# Mutating a minibinder against ADP-ribose pyrophosphatase

The surface this binder covers on ADP-ribose pyrophosphatase from Bacillota is made mostly of strands and loops. It includes an acidic patch rich in glutamates, a hydrophobic stretch of phenylalanine, leucine and valine, and a pair of tyrosines flanked by charged side chains. The binder has 63 residues and meets it with a helix, strands and loops, including a C-terminal tail.

Target sequence: MRRDNLVQEWSAGGIIFYGERVLVLSNHRGDTVFPKGHLEVGETPEQAALREVEEEAGIRPEIVSPLGTTEYEFYLPVDRTRRHKTVHWYLMKARDAVVKCDGYEIRSGRYISVTEALRLLTYDLDREKLNMAQEVWLRNRNIN

Starting binder sequence: MKVYRFREDAEKRTMPYRERKRMAIEAGGGGVAADAYLSLVEEGDKLYVELLVVIDDDSRDRR

Backbone model:
């Protein structure tokens, strides 16, 4: 007899700044999002975040600090499972403003102001994490 | 809606999940929305990693 079919999903991603601007991506569904994806076997969340950022945006930023997680549950009808998803987020600093999207899942990527990103981001949880990221980013910039 | 199912022995994880998702997108004609779901499935004494790739699903993961 099986207990609840609660399947854990683990993803990691980056909120990447270049100066005062933050990187957002546009996918083929028209969503405005941050780069993220599932952990591969054997990866730490930091490794996955860096890999996904490179794969989706073609950049190799440095991690500034963790930004904690976002978590939510959902039902997946196609296989009749309940899922609990955890996304590990990292504040990152880009070395330059160059972006090369993968062309398969991601239509485009660009650096925009935080004000514009808060308006354009598709998901509330992403907006909440961006607000946290900006607070940390400004604090780190002011110390130096 | 199309569903692609990839399953491998958990000890032989030789292709990244991103590449499997890419293959499914290409099979669906490209330029389509795709969502991926990962699970660990036990059958007998064997452990499998299963990736589901769903194309054009409006019941996708929402945040």
């Amino acid at each position: 007899m099986r207990r609840d079919n609660l399947v854990q999903e683990w993803s990691a991603g980056g909120i990447i700044f270049y100066g005062e601007r933050v990187l957002v991506l546009s996918n083929h569904r028209g969503d405005t999002v941050f780069p993220k994806g599932h952990l591969e076997v054997g990866e730490t969340p930091e490794q996955a975040a860096l890999r996904e950022v490179e794969e989706e945006a073609g950049i190799r930023p440095e991690i500034v600090s963790p930004l904690g997680t976002t978590e939510y549950e959902f039902y997946l009808p196609v296989d009749r499972t309940r899922r609990h998803k955890t996304v590990h987020w990292y504040l990152m600093k880009a070395r330059d403003a160059v972006v090369k999207c993968d062309g398969y899942e991601i239509r485009s990527g660009r650096y925009i102001s935080v004000t514009e990103a808060l308006r354009l981001l598709t998901y509330d949880l992403d907006r909440e994490k961006l607000n946290m990221a900006q607070e940390v980013w400004l604090r780190n910039r002011n110390i130096n | 809606m199309k569903v692609y199912r990839f399953r491998e022995d958990a000890e032989k994880r030789t292709m990244p999940y991103r590449e499997r998702k890419r293959m499914a997108i290409e099979a669906g004609g490209g330029g389509v929305a795709a969502d991926a779901y990962l699970s660990l499935v036990e059958e007998g004494d064997k452990l499998y990693v299963e990736l589901l790739v769903v194309i054009d699903d409006d019941s996708r993961d929402r945040r």

All structures and binding effects here are computed, and would need confirming by experiment. Each mutant is made from the working design, the best one so far, and compared with it.

## R13->V/K21->H

Against the target, R13->V/K21->H is predicted to perform worse than the starting design. Binder R13 lies against target V41, and K21, on the binder's helix, forms a salt bridge with target E105. The mutant cannot be placed reliably on the target. A short, mostly neutral histidine probably cannot keep that bridge, though either mutation could be responsible.

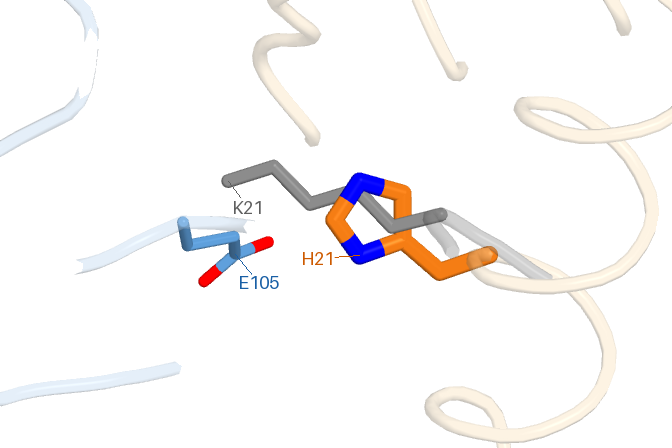
K21->H beside target E105, with the old side chain in gray, the new one in orange and the target's residues in blue. The close-ups each come from a single predicted structure, whose polar contacts are dashed; only those that persist from model to model count as bonds in the text.

## Y17->R

For Y17->R, the computed verdict is a loss. Y17, on the binder's helix, rests against target E40 and makes a backbone hydrogen bond to it. Arginine might seem a natural partner for glutamate, but no dependable binding mode emerges, suggesting that charge cannot replace the ring's packing.

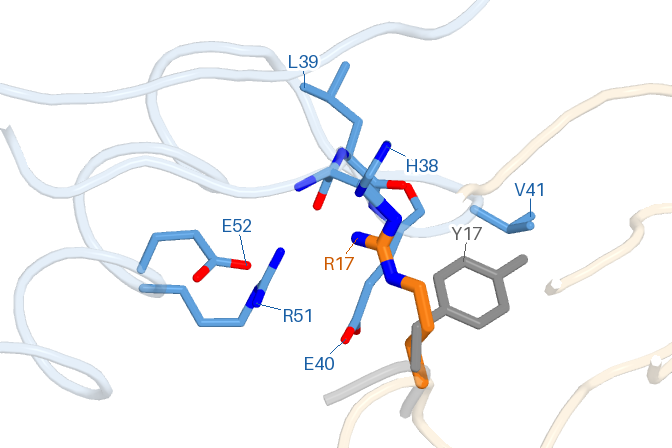
Y17->R among target H38, L39, E40, V41, R51 and E52.

## R22->F

R22->F is predicted to lower affinity. R22, also on the binder's helix, both contacts and hydrogen-bonds to target Y104. Phenylalanine has no side-chain hydrogen-bond donor, which may be the cost, although the mutant's placement is too uncertain to tell.

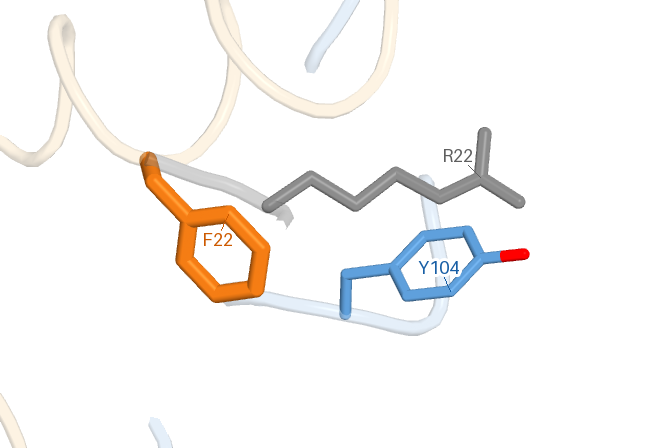
R22->F beside target Y104, with the mutant laid onto the earlier design's pose.

## R22->E/L38->I

R22->E/L38->I fares worse than the working design in the prediction. It reverses the charge facing target Y104 and puts a beta-branched residue in the binder's second strand, where L38 makes a backbone hydrogen bond to target R83. With no trustworthy complex, the contacts cannot assign the blame.

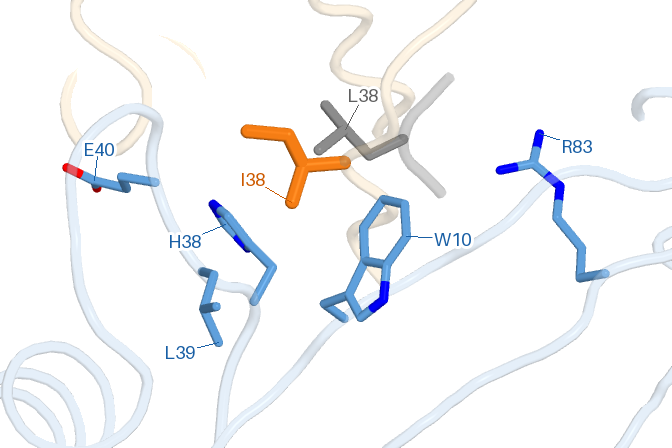
L38->I near target W10, H38, L39, E40 and R83.

## S39->Q

The modelled result for S39->Q is a loss. S39, on the binder's second strand, only grazes target V7 and R83, and the mutant has no well-defined placement. Glutamine may be too long here, but such slight contacts explain little.

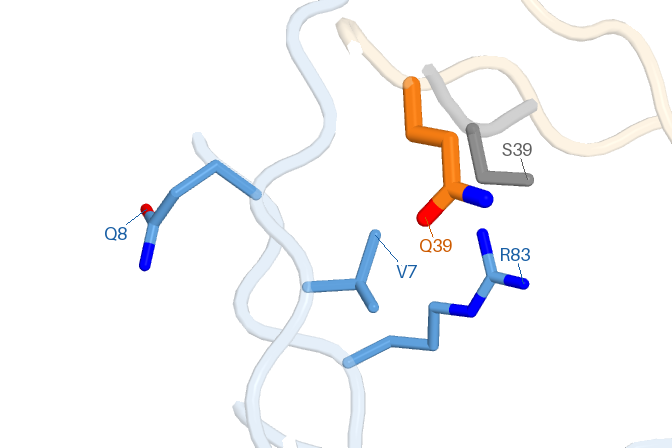
S39->Q near target V7, Q8 and R83.

## A10->L/P16->T

A10->L/P16->T is predicted to enhance affinity and becomes the working design. Binder A10 has no stable contact, whereas leucine just reaches target V41. In the loop before the helix, threonine turns proline's glancing contact with target E40 into real packing, and may also relax the backbone. Either mutation could supply the gain, which comes despite binder D61 losing its hydrogen bond to target Y72 and its salt bridge to target K85.

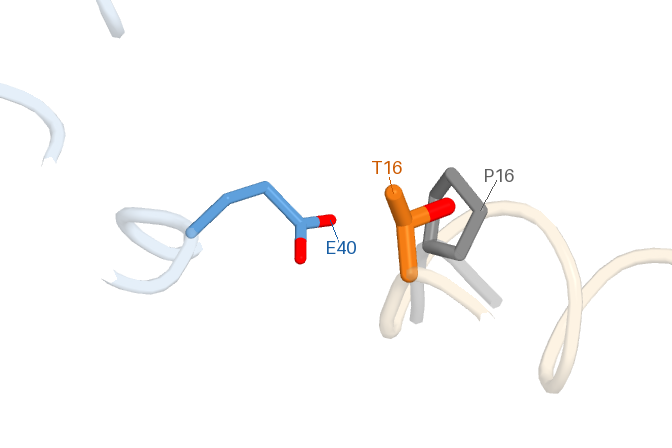
P16->T beside target E40.

## R18->M/I25->H

R18->M/I25->H is expected to bind far less well than the working design. On the binder's helix, R18 makes a salt bridge with target E55 and a backbone hydrogen bond to target E40, while I25 leans on target E105. The mutant finds no convincing pose. Removing a positive charge from this acidic patch is a plausible cause, though I25->H may contribute.

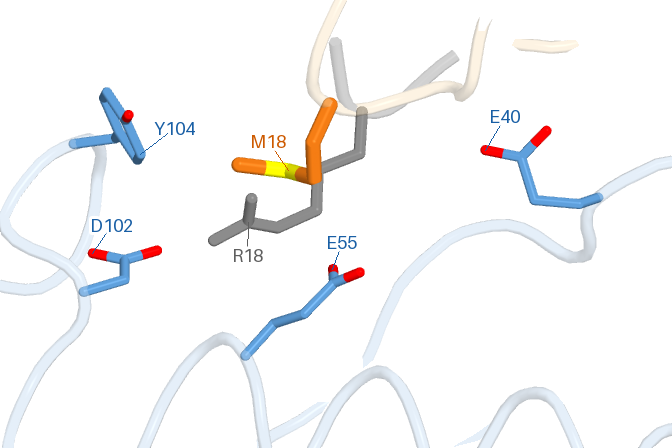
R18->M among target E40, E55, D102 and Y104.

## R62->Y

For R62->Y, the computed verdict is a gain, and the mutation is kept. In the binder's tail, R62 pairs with target D31 but sits near the like charge of target R29. Tyrosine instead settles against target K36, Y72, Y123, L125 and D126, a site held by binder R63 in the starting design, and hydrogen-bonds to D126. A ring with a polar tip seems well matched to this mix of aromatic, aliphatic and acidic groups. Binder R63 also gains backbone hydrogen bonds to target Y72 and K85.

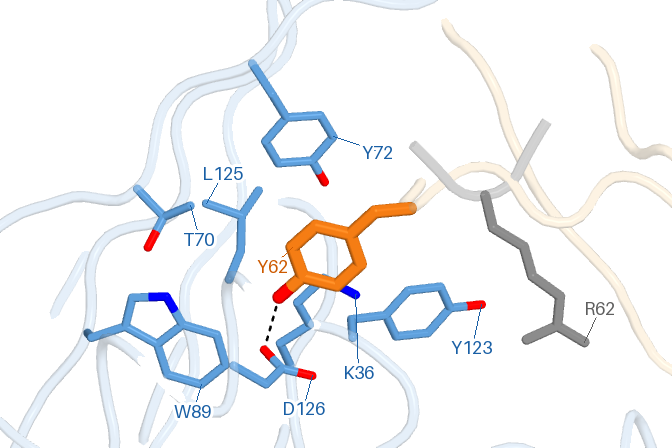
R62->Y among target K36, Y72, Y123, L125 and D126, with the old binder laid onto the new pose.

## L52->E

L52->E is predicted to lower affinity sharply. L52, on the binder's third strand, lies against target D79. Glutamate keeps that contact and adds a salt bridge to target R83, but it brings two carboxylates together. Their repulsion, with the cost of desolvating a charge, probably outweighs the new bridge.

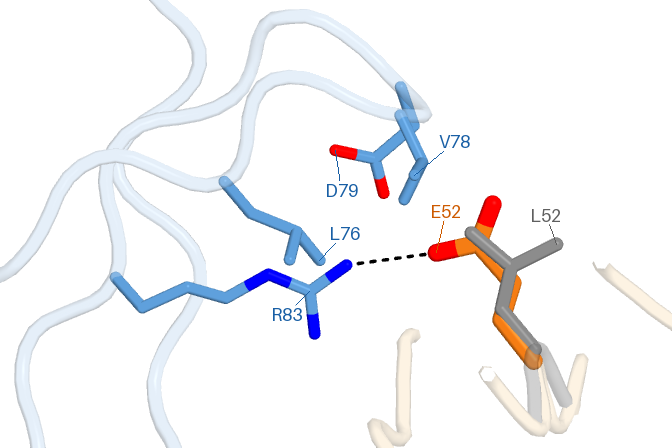
L52->E near target L76, V78, D79 and R83.

## A36->I/L38->P/S59->R

Against the target, A36->I/L38->P/S59->R is predicted to perform far better than the working design, and all three mutations carry forward. On the binder's second strand, I36 packs against target H38, which alanine hardly reaches. Binder P38 fits against target E9 and H38 and preserves the backbone hydrogen bond to target R83. In the tail, binder R59 contacts target R29 more fully than serine does, despite their like charges. Closer strand packing is an attractive explanation, but no single mutation can take the credit.

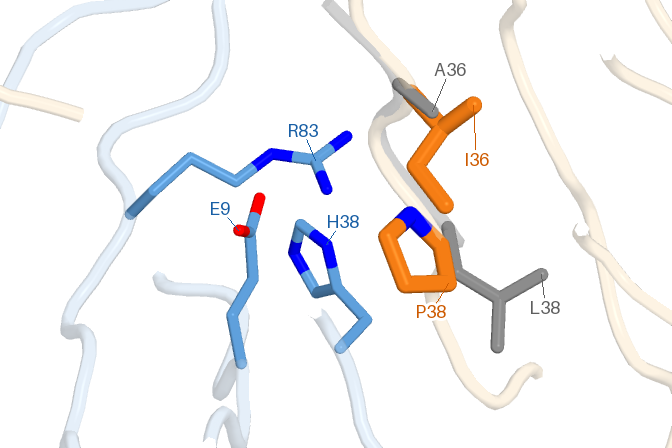
L38->P and A36->I beside target E9, H38 and R83.

## I36->A/P38->L/Y62->R

The modelled result for I36->A/P38->L/Y62->R is a large loss. With these starting residues restored, the binder shifts on the target. Its L38 still contacts target H38 and bonds to target R83, but its A36 only skims the surface, and its R62 has no lasting partner. Giving up both the tyrosine's site and the isoleucine's packing likely accounts for much of the drop.

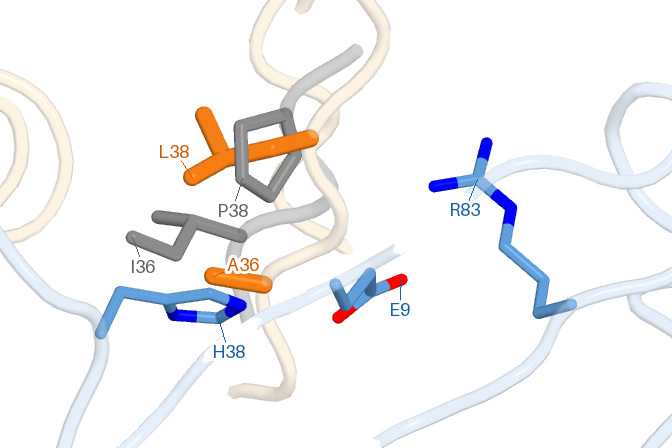
P38->L and I36->A beside target E9, H38 and R83.

## A33->Y/D35->E/R60->D

A33->Y/D35->E/R60->D is predicted to leave affinity about the same, so the working design stands. Tyrosine at binder position 33 trades alanine's contact with target H28 for target N27 and R29. Binder E35 loses aspartate's salt bridge to target R29, and position 60 stays peripheral with either charge. The new packing may offset the lost bridge, or each change may matter little.

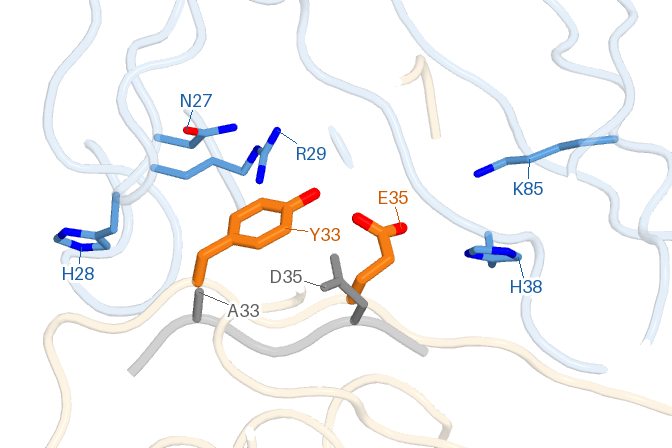
A33->Y and D35->E near target N27, H28, R29, H38 and K85.

## R18->H/R63->F

R18->H/R63->F is expected to bind less well than the working design. Binder H18 keeps the backbone hydrogen bond to target E40 but loses the packing and salt bridge with target E55. Binder F63 still meets target F74, without the backbone bonds to target Y72 and K85. Either loss could matter, and the first again suggests that the acidic patch favors a long, positive side chain.

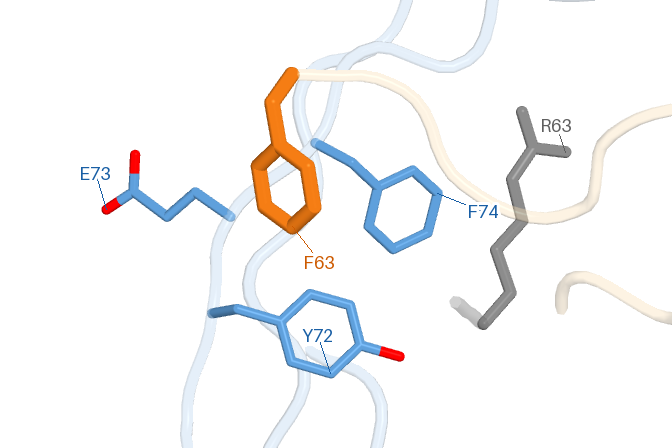
R63->F beside target Y72, E73 and F74, with the old binder laid onto the new pose.

## R13->K/I36->A

For R13->K/I36->A, the computed verdict is a loss. Lysine conserves the charge of binder R13 but lets go of target V41, and alanine leaves only a faint contact with target H38. Lost packing is the likely cause, though the two mutations' shares are unknown.

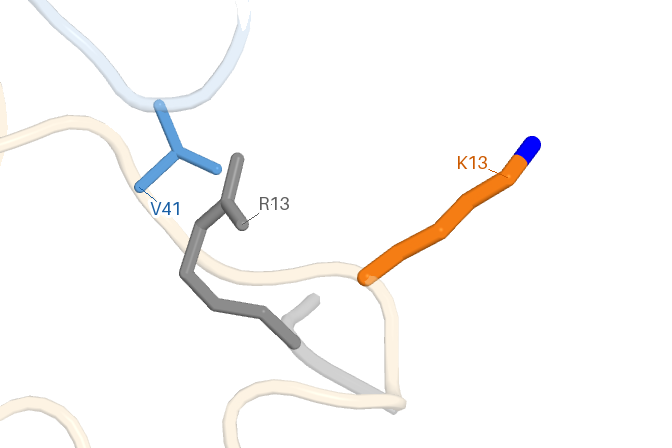
R13->K beside target V41.

## D35->R/V54->H/R63->L

D35->R/V54->H/R63->L is predicted to weaken binding. Binder L63 retains arginine's backbone bonds and its contact with target F74, while position 54 remains in light contact with target V78. The main suspect is binder position 35, where a salt bridge to target R29 gives way to two neighboring positive charges. Binder D57 also loses its backbone bond to that target arginine.

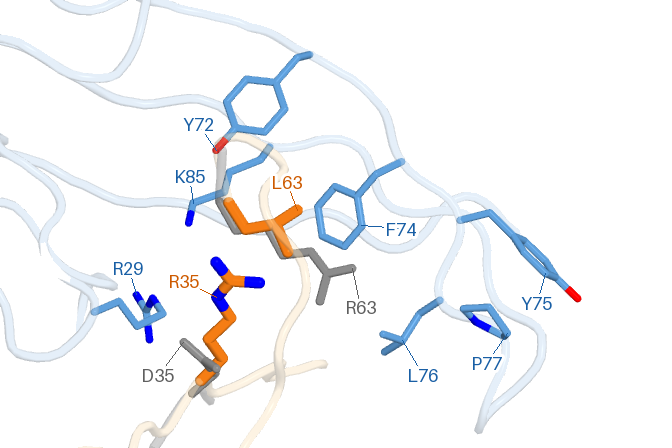
R63->L and D35->R with target R29, Y72, F74 and K85.

## R13->D/D57->S/Y62->I

R13->D/D57->S/Y62->I fares far worse than the working design in the prediction. Binder D13 loses touch with target V41, and binder S57 lacks the backbone bond to target R29. Isoleucine leaves the tyrosine's site for target F74, while binder R63 loses its hold on target Y72, F74 and K85. The rearranged tail looks costly, although all three mutations remove contacts.

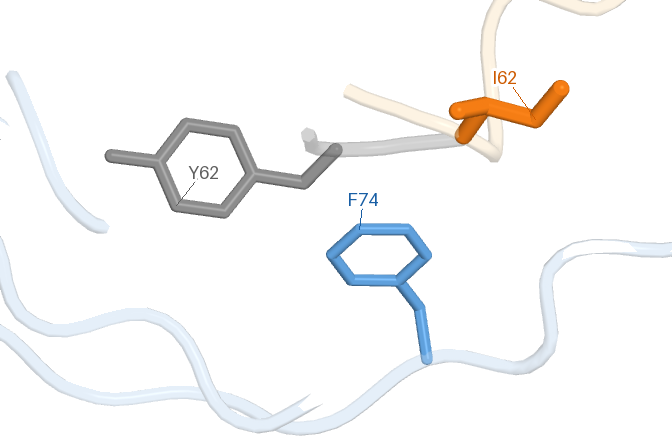
Y62->I beside target F74, with the old binder laid onto the new pose.

## Y4->F/R20->M/V32->Y

The modelled result for Y4->F/R20->M/V32->Y is a gain, and this mutant becomes the working design. Binder positions 4 and 20 have no persistent target contact before or after, and position 32 gives up a light touch on target H28 and Y104. The contacts do not explain the improvement; an effect on the binder's own fold is one possibility.

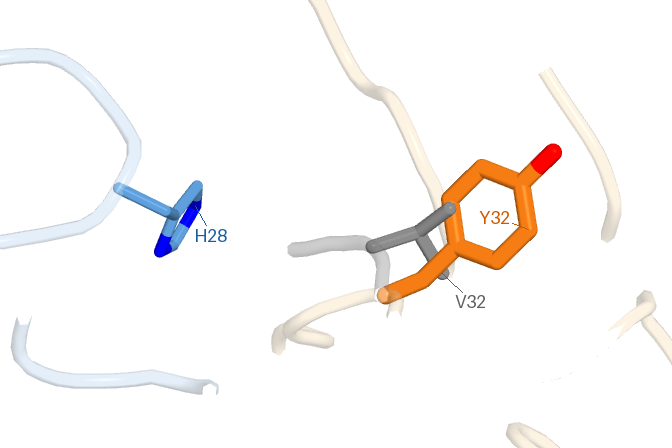
V32->Y near target H28.

## I36->F/V49->L/D57->R

I36->F/V49->L/D57->R is predicted to reduce affinity greatly. Although larger than isoleucine, binder F36 only brushes target E9, H38 and E105, so shape may count for more than bulk here. Binder R57 loses aspartate's backbone bond to target R29, perhaps through charge repulsion. Fuller contact between binder L49 and target V41 does not rescue the combination.

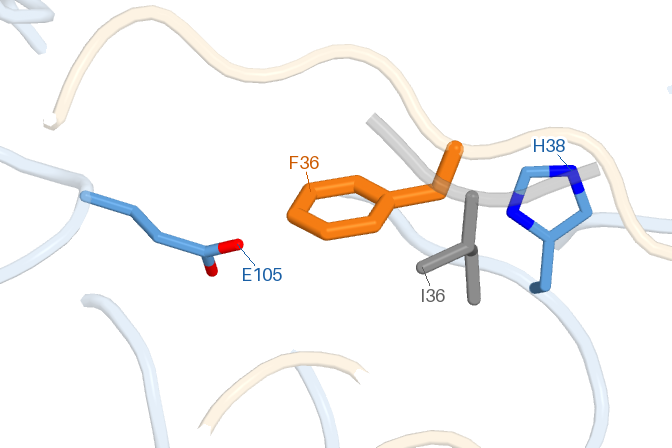
I36->F near target H38 and E105.

## Y37->L/D61->H

Against the target, Y37->L/D61->H is predicted to perform far worse than the working design. Y37, on the binder's second strand, lies against target F74 and L76; leucine keeps both and adds target R83. Binder H61 gains a backbone hydrogen bond to target Y123, which aspartate only grazes, while binder R59 leaves target R29. These contacts do not account for so large a loss, though the aromatic ring or the tail's negative charge may matter.

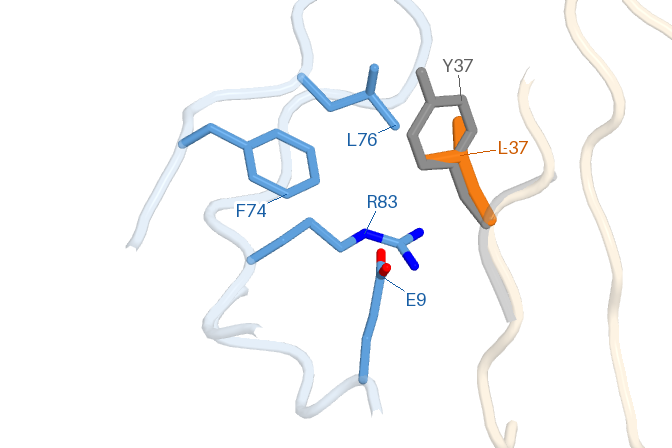
Y37->L among target E9, F74, L76 and R83.

## The final design

The best design overall combines Y4->F/A10->L/P16->T/R20->M/V32->Y/A36->I/L38->P/S59->R/R62->Y. It is predicted to bind far better than the starting design, with a confidently modelled interface.

Final binder sequence: MKVFRFREDLEKRTMTYREMKRMAIEAGGGGYAADIYPSLVEEGDKLYVELLVVIDDDRRDYR

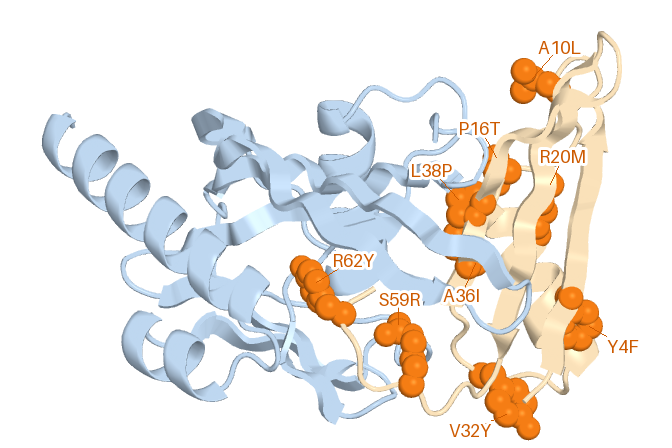
The whole final complex, with the target in pale blue, the binder in pale orange and side chains that differ from the start as orange spheres.

## What this target wants from a binder

The predictions favor tyrosine at binder position 62, set against target Y72, Y123 and L125 and hydrogen-bonded to target D126. This is the only gain traced to a single mutation. Along the binder's second strand, they favor close packing: I36 against target H38, Y37 against target F74 and L76, and P38 against target E9 and H38, with a backbone bond to target R83.

At the acidic patch, the favored binder has T16 and an aromatic Y17 against target E40, with positive R18 and K21 paired to target E55 and E105. Nearby, binder R13 covers target V41. Target R29 is engaged by binder D35 and D57, although the D35 bridge disappears in one mutant with little computed change. Most of these preferences rest on combined mutations and remain inferences.

The predictions argue against an acid at binder position 52, beside target D79, and against Y17->R, R22->F and S39->Q in the starting design. More tentatively, they disfavor removing the charge at binder position 18, placing arginine at 35 or 57, and replacing the isoleucine at 36 with either a small alanine or a bulky phenylalanine.